Researcher: The binder covers a surface made mostly of strands and their connecting loops, on a cyanovirin-N domain-containing protein from leotiomyceta.

The target sequence is: MSFHLSAEDIRIDDNHILRARLRNENGDWEDAEIDLNEHIGNEDGMIHWDGVNFSHSAENVTFSIEGGGQVPVLRTFLRSRDGEEFSRDVNLAERIENHNGRFVYV

The starting design, a helical minibinder of 78 residues, is: QREHLSEEERLRIEYYEVEIERLQRAIRDAKEALEQSRRPSRKAGVESPRERRLRERILVQYSNYLTQLSELLAARNQ

The predicted pose of the binder on its target:
């Protein structure tokens, strides 16, 4: 289930902490967070899931809801081993869901 | 032309435009990363286990992006 459809105040803090208020199964809102540095990596300038610490070599990490309100996008510049910077993005809904008011990496 | 579309139709168009562009960039980026995995110091045919795992991850990502783009284009035509 796409988490942004049951979330409010979605943001990325400190370049790596995804935070929001998430709706739980009772219809109540809970403060939730997930550390994207536990799940996203940078391999020589390539962003990827199932990695770690992407923000350690990232600049200007931003979050936006795009695509007519349906795509929760992280955008950033990642540095390669050669020092070159690349514009990268990822749809966070690919691997992050809201399960009963908590973020879950799936 | 777009001024005659319903709001729902406009939002649908925006969704596909964003996702198609993102997937196309991800495919291009994966191809570039595979090409850059060739290093001047690499001996002919000798690849470390770490380098093999990286290459295999990028290949899986590339294949997945191609599948996702194909499915997205098919869904758009429905």
């Amino acid at each position: 289930m796409s988490f942004h459809l049951s979330a409010e105040d979605i943001r990325i803090d400190d370049n790596h902490i995804l935070r929001a208020r998430l709706r739980n199964e009772n219809g109540d809102w809970e403060d939730a967070e997930i550390d994207l540095n536990e799940h996203i990596g940078n391999e020589d300038g390539m962003i990827h899931w199932d990695g770690v610490n992407f923000s350690h070599s990232a600049e200007n990490v931003t979050f936006s809801i795009e695509g007519g309100g349906q795509v929760p996008v992280l955008r950033t510049f990642l540095r390669s081993r050669d020092g070159e910077e690349f514009s990268r993005d990822v749809n966070l809904a690919e691997r992050i869901e809201n399960h009963n008011g908590r973020f879950v990496y799936v | 032309q777009r001024e005659h579309l319903s709001e729902e139709e406009r939002l649908r168009i925006e969704y596909y435009e964003v996702e198609i562009e993102r997937l196309q960039r991800a495919i291009r980026d994966a191809k570039e990363a595979l090409e850059q995995s060739r290093r001047p110091s690499r001996k002919a045919g000798v690849e470390s286990p770490r380098e093999r795992r990286l290459r295999e991850r990028i290949l899986v990502q590339y294949s997945n992006y191609l599948t996702q783009l194909s499915e997205l284009l098919a869904a758009r035509n429905q």

Modeller: That surface mixes charged side chains with small nonpolar patches. All structures here, and all verdicts on binding, are computed rather than measured.

Researcher: On the binder's first helix, Tyr15 rests against target Gln70 and Val71, while Arg22 touches target Val73 and Asn91 and forms salt bridges with Asp89 and Glu94. Does Tyr15Arg/Arg22Tyr help or hurt?

Modeller: It hurts predicted binding badly, and the binder cannot be placed reliably. Losing the salt bridges may contribute, but the mutations' effects cannot be separated.

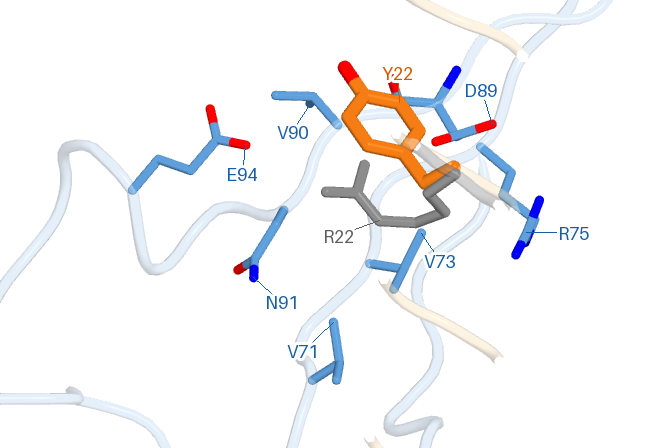
Arg22Tyr is laid onto the earlier pose near target Asp89 and Glu94, with the old side chain gray, the new orange and target residues blue. Only one of the repeated predictions is pictured each time, with dashes for its possible hydrogen bonds; a bond that most other predictions lack is treated as absent in the text.

Researcher: What is your verdict on Tyr15His alone, changing the ring beside target Gln70 and Val71?

Modeller: A large hindrance in the prediction, again with no dependable placement. A more polar ring may suit that spot poorly.

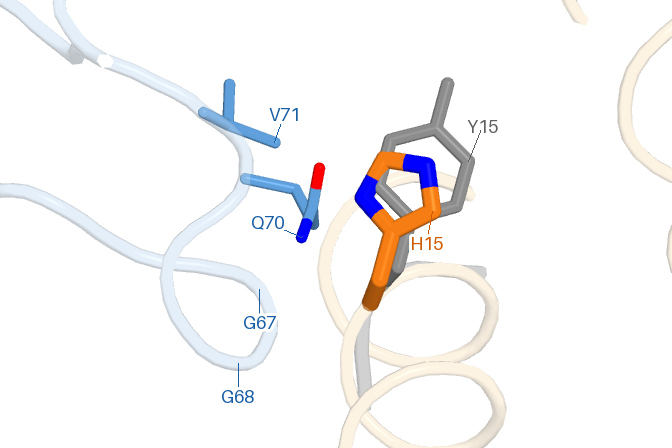
Tyr15His is shown near target Gln70 and Val71.

Researcher: Binder Glu14 lies against target Gly67 and Gly68. True or false: Glu14Arg binds about as well as the running best, still the starting design?

Modeller: False; it is predicted to bind worse. Arginine touches the same glycines, so the contacts do not explain the drop.

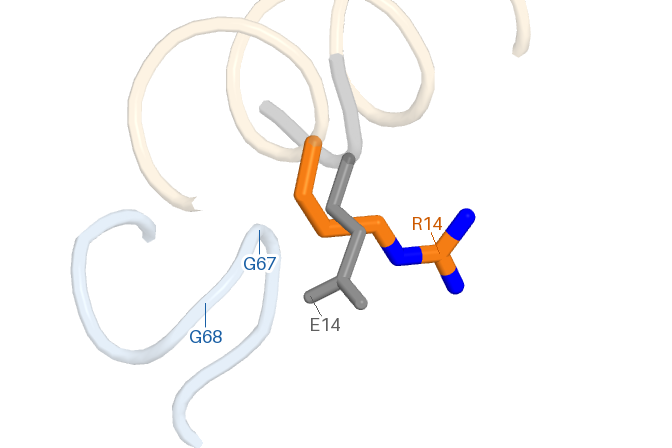
Glu14Arg is shown beside target Gly67 and Gly68.

Researcher: Binder Glu19 touches target Val71 and hydrogen-bonds to Asn91. Arg50, on the binder's second helix, pairs with target Glu43 and touches Arg81. Does Glu19Leu/Arg50Lys bring stronger binding?

Modeller: No, modelled binding weakens. Leucine keeps the Val71 contact without the hydrogen bond, and lysine stays near Arg81 without the salt bridge. Either loss could be responsible.

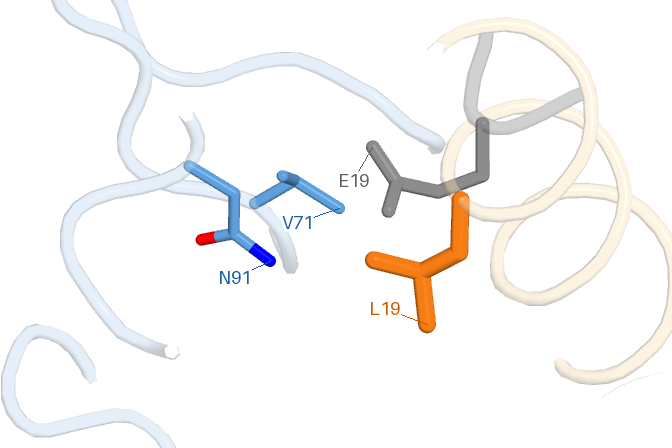
Glu19Leu is shown with target Val71 and Asn91.

Researcher: Pro40, on the binder's first helix, has no lasting target contact. Does Pro40Arg help or hurt?

Modeller: It helps predicted binding and joins the running best. The arginine forms a salt bridge with target Asp44, which probably outweighs having the positive target Arg81 nearby.

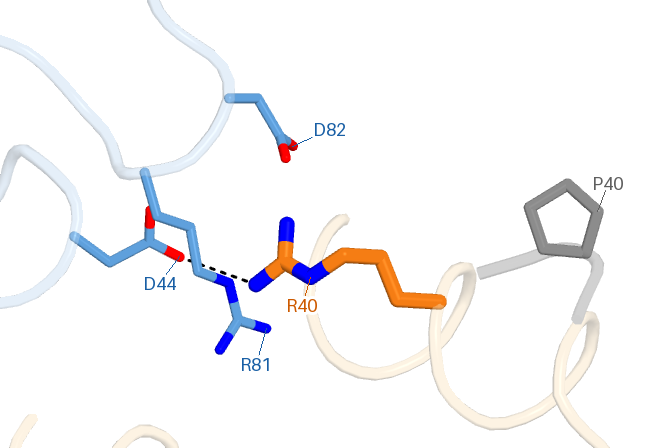
Pro40Arg is shown near target Asp44, Arg81 and Asp82, with the old binder laid onto the new pose.

Researcher: Binder Arg12 only grazes target Gln70. Is Arg12His a help, a hindrance or neither?

Modeller: A predicted hindrance. Histidine makes no persistent contact, and binder Glu19 loses its hydrogen bond to target Asn91, so the cost may be indirect.

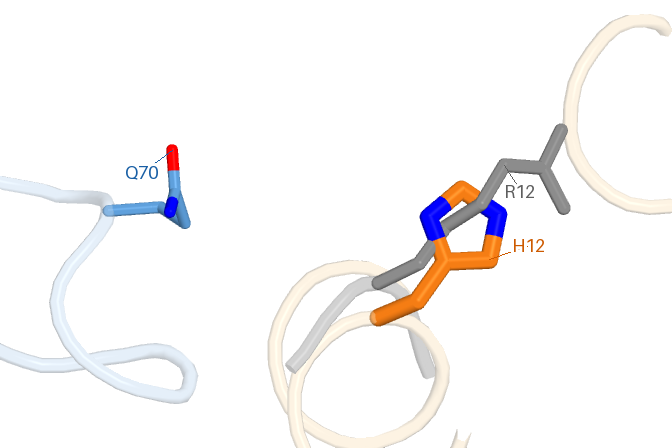
Arg12His is shown with target Gln70.

Researcher: Binder Gln36 has no regular partner on the target. True or false: Gln36Arg leaves binding about the same?

Modeller: False; computed binding improves, and the mutation is kept. Arginine forms a salt bridge with target Asp44, hydrogen-bonds to its backbone and leans on target Phe86. Its reach and charge seem to suit this loop, despite target Arg88 nearby.

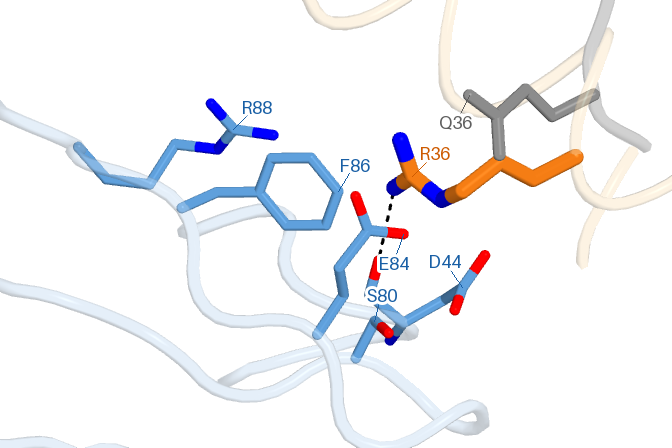
Gln36Arg is shown with target Asp44, Phe86 and Arg88.

Researcher: Binder Leu54 sits against target Glu43, Asp44 and Arg81. Does Leu54Lys bind more strongly than the running best?

Modeller: No, binding is expected to weaken. Lysine touches Glu43 without forming a salt bridge, and its charge lies near Arg81, which probably repels it.

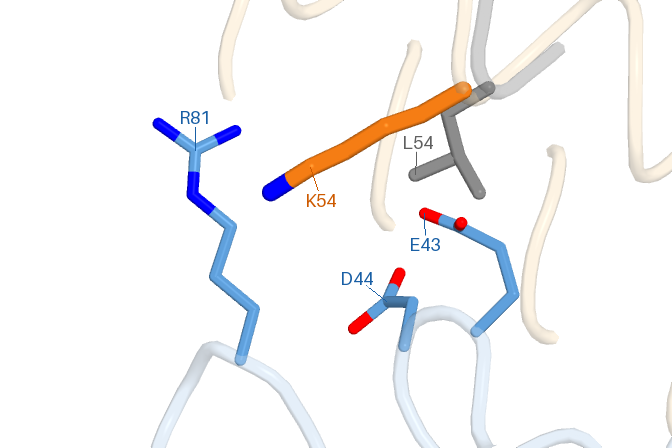
Leu54Lys is shown with target Glu43, Asp44 and Arg81.

Researcher: Binder Asp29 touches target Met46 and pairs with Arg88, while binder Gln68 brushes target Glu94. Does Asp29Pro/Gln68Met help or hurt?

Modeller: It hurts greatly in the prediction. Proline touches both neighbours but loses the salt bridge, methionine finds no stable partner, and the binder shifts. Proline may also distort the helix, though neither mutation is assessed alone.

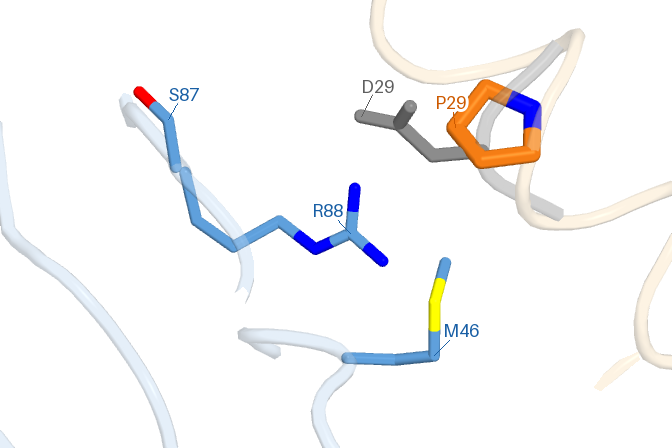
Asp29Pro is shown with target Met46, Ser87 and Arg88.

Researcher: Binder Tyr15 still meets target Gln70 and Val71, and binder Arg22 bridges target Asp89 and Glu94. Your verdict on Tyr15Leu/Arg22Trp?

Modeller: A severe hindrance to modelled binding, leaving no trustworthy arrangement to inspect. Tryptophan cannot replace arginine's charge, a plausible cause, but the leucine may matter too.

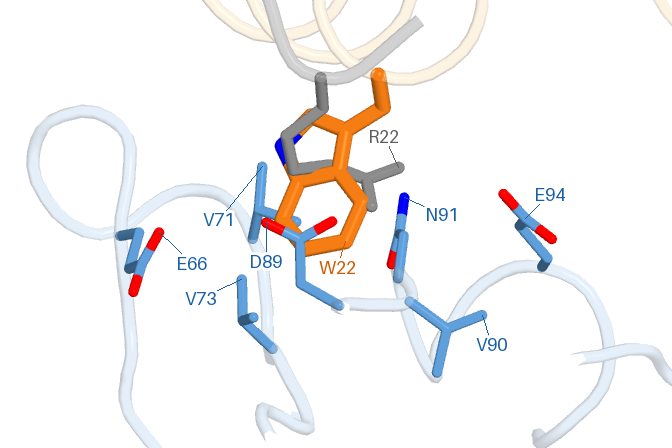
Arg22Trp is shown with target Val73, Asp89 and Glu94.

Researcher: Binder Asp29 pairs with target Arg88, and binder Arg40 now pairs with target Asp44 and Asp82. True or false: Asp29Trp/Arg40Asn roughly matches the running best?

Modeller: False; predicted binding is far worse. Tryptophan lies across target Met46, Ser87 and Arg88, while asparagine just reaches target Arg81. The added bulk apparently cannot make up for the salt bridges lost at both positions.

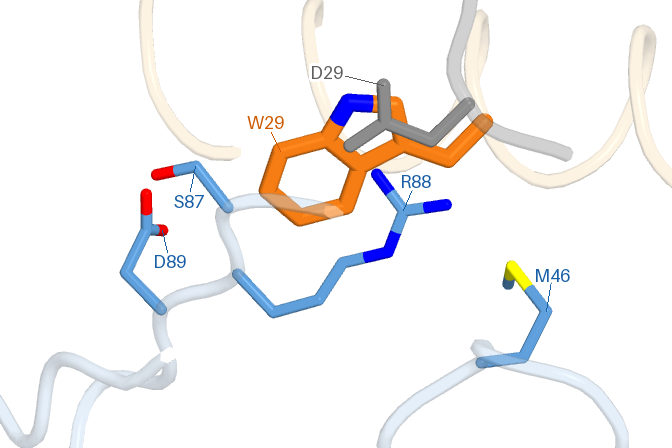
Asp29Trp is shown with target Met46, Ser87 and Arg88.

Researcher: Gln61, on the binder's second helix, hydrogen-bonds to the backbone of target Ile47. Does Gln61Leu strengthen binding?

Modeller: No, computed binding weakens. Leucine makes no sustained contact here, so the hydrogen bond seems to be lost with nothing to replace it. Some first-helix contacts also disappear.

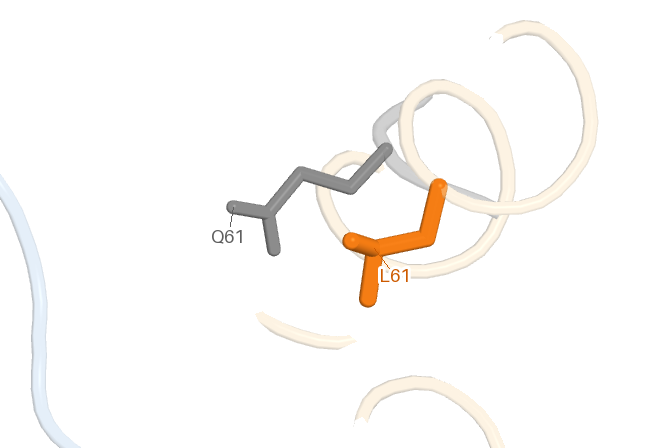
Gln61Leu is shown with the old binder laid onto the new pose and no target residue close enough to draw.

Researcher: Binder Ala30 only skims target Met46. Does Ala30Leu help or hurt?

Modeller: It hurts, by the prediction. Leucine does settle against Met46, but contacts with target Ile47, Arg81 and Asp89 are lost elsewhere. The larger side chain may disturb how the helices sit.

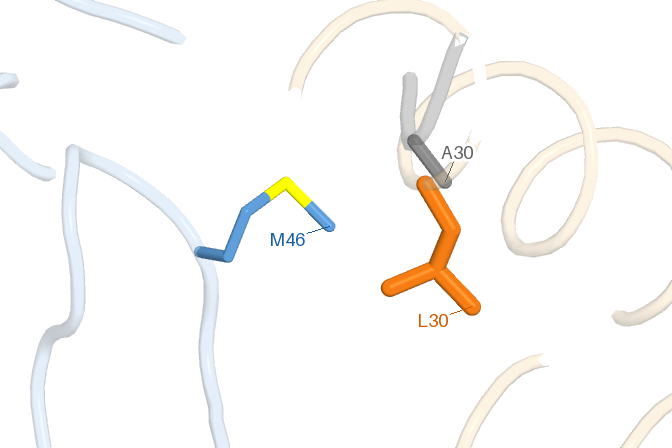
Ala30Leu is shown beside target Met46.

Researcher: Tyr15Gly/Gln61Leu removes both the ring against target Gln70 and Val71 and the hydrogen bond to target Ile47. A help, a hindrance or neither?

Modeller: A predicted help, and both mutations are carried forward. Binder Gly15 makes a backbone-to-backbone hydrogen bond with target Gly67, and binder Leu61 now meets target His48. Since Gln61Leu alone fares worse, the glycine makes the difference, probably by letting the backbones approach. Whether the leucine adds anything alongside it is unknown.

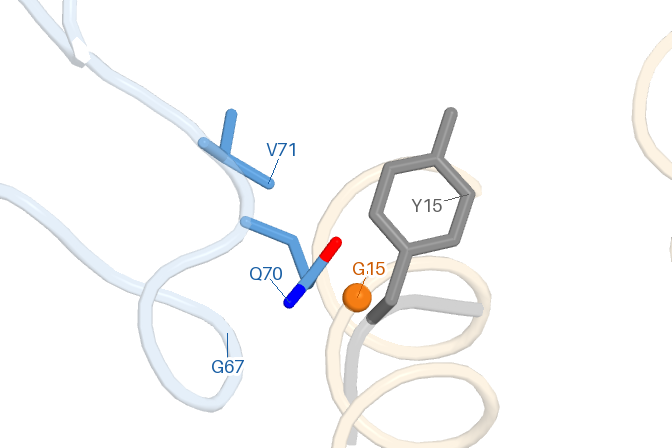
Tyr15Gly is shown with target Gly67, Gln70 and Val71.

Researcher: Binder Asp29 and Ala33 both touch target Met46, and the aspartate pairs with target Arg88. True or false: Asp29Tyr/Ala33Val binds about as well as the running best?

Modeller: False; it is modelled to bind worse. Tyrosine keeps both neighbours without the salt bridge, and valine meets target Asp44 instead of Met46. The missing charge is a likely cause, though valine may share the blame.

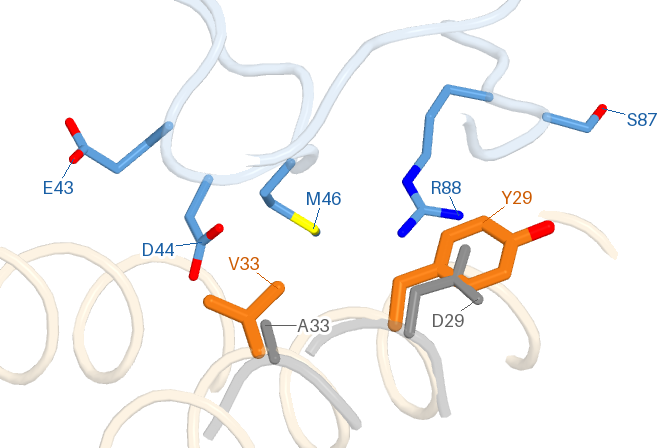
Asp29Tyr/Ala33Val is shown with target Asp44, Met46 and Arg88.

Researcher: Binder Arg50 now merely sits near the like charge of target Arg81, and binder Ser70 has no consistent contact. Does Arg50Ala/Ser70Ala bring stronger binding?

Modeller: No; predicted binding about matches the running best, which stays. Binder Ala50 grazes Arg81 and binder Ala70 has no partner, suggesting that neither original side chain contributes much here.

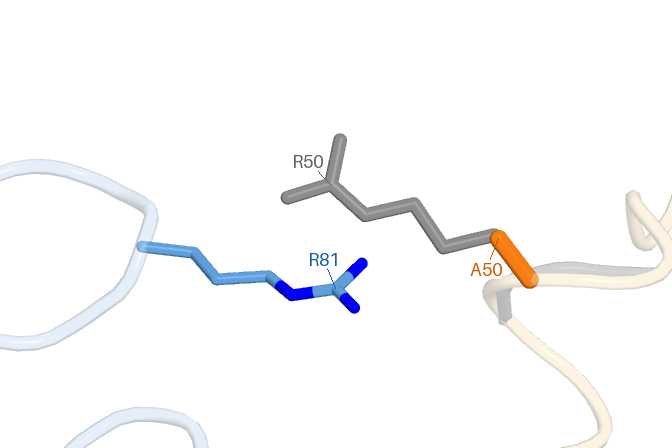
Arg50Ala is shown near target Arg81.

Researcher: Binder Val18 rests on target Gly67 and Val71. Does Val18His help or hurt?

Modeller: Neither, in the prediction, so it is not kept. Histidine retains those contacts and hydrogen-bonds to target Glu66, but binder Glu14 and Arg22 lose some packing, perhaps cancelling the gain.

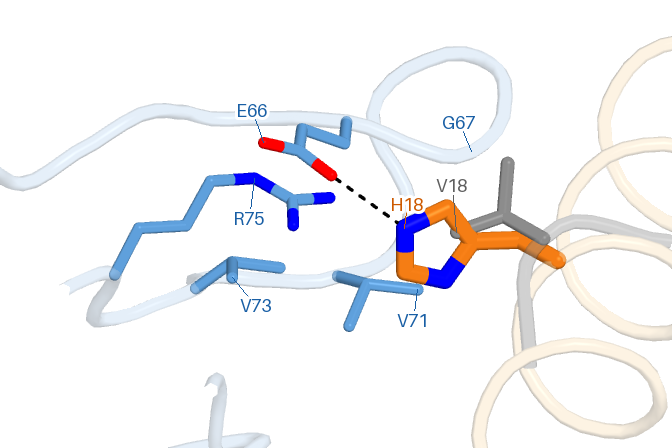
Val18His is shown with target Glu66, Gly67 and Val71.

Researcher: Binder Leu54 still touches target Glu43, Asp44 and Arg81. Your verdict on Leu54Asn?

Modeller: No real change in expected binding, and leucine stays. Asparagine only brushes Glu43 and Arg81, and binder Arg36 loses its salt bridge to Asp44. This tolerance suggests that lysine's earlier cost comes from charge more than lost packing.

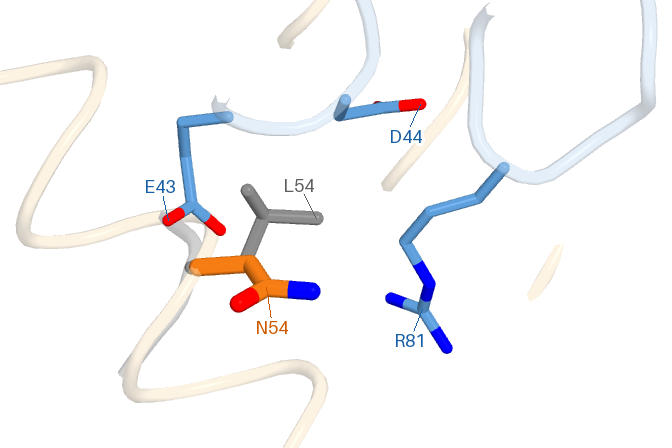
Leu54Asn is shown with target Glu43, Asp44 and Arg81.

Researcher: Pro49, on the binder's second helix, has no lasting target contact. True or false: Pro49Ala and the running best bind about equally?

Modeller: True, as predicted, and it is not adopted. Alanine also stays out of contact, which probably explains the indifference.

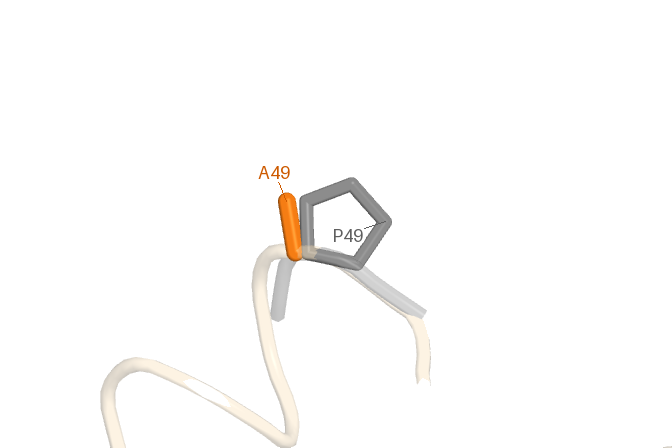
Pro49Ala is shown with no target residue close enough to draw.

Researcher: Which design ranks highest overall?

Modeller: The one carrying Tyr15Gly/Gln36Arg/Pro40Arg/Gln61Leu. It is predicted to bind far better than the start, with a confidently modelled interface.

Its sequence is: QREHLSEEERLRIEGYEVEIERLQRAIRDAKEALERSRRRSRKAGVESPRERRLRERILVLYSNYLTQLSELLAARNQ

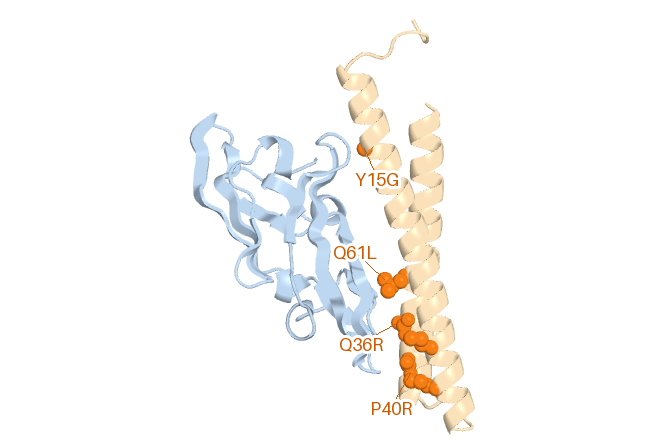
The final complex is shown with the target pale blue, the binder pale orange and side chains that differ from the start as orange spheres.

Researcher: What does this target want from a binder?

Modeller: The predictions favor matched charges along the first helix, with arginines at binder positions 36 and 40 facing the target loops that carry Asp44 and Asp82. They also favor keeping binder Arg22 against target Asp89 and Glu94, binder Asp29 against target Arg88, and binder Glu19 against target Asn91, though that evidence comes from paired mutations.

At binder position 15, they favor glycine against the backbone of target Gly67, at least alongside binder Leu61. Binder positions 18, 49, 50 and 70 tolerate the replacements tried. The predictions disfavor histidine at binder position 12 or 15, arginine at 14, leucine at 30, lysine at 54, and leucine at 61 while binder Tyr15 remains. Variants that trade the first helix's salt bridges for bulk consistently rank lower.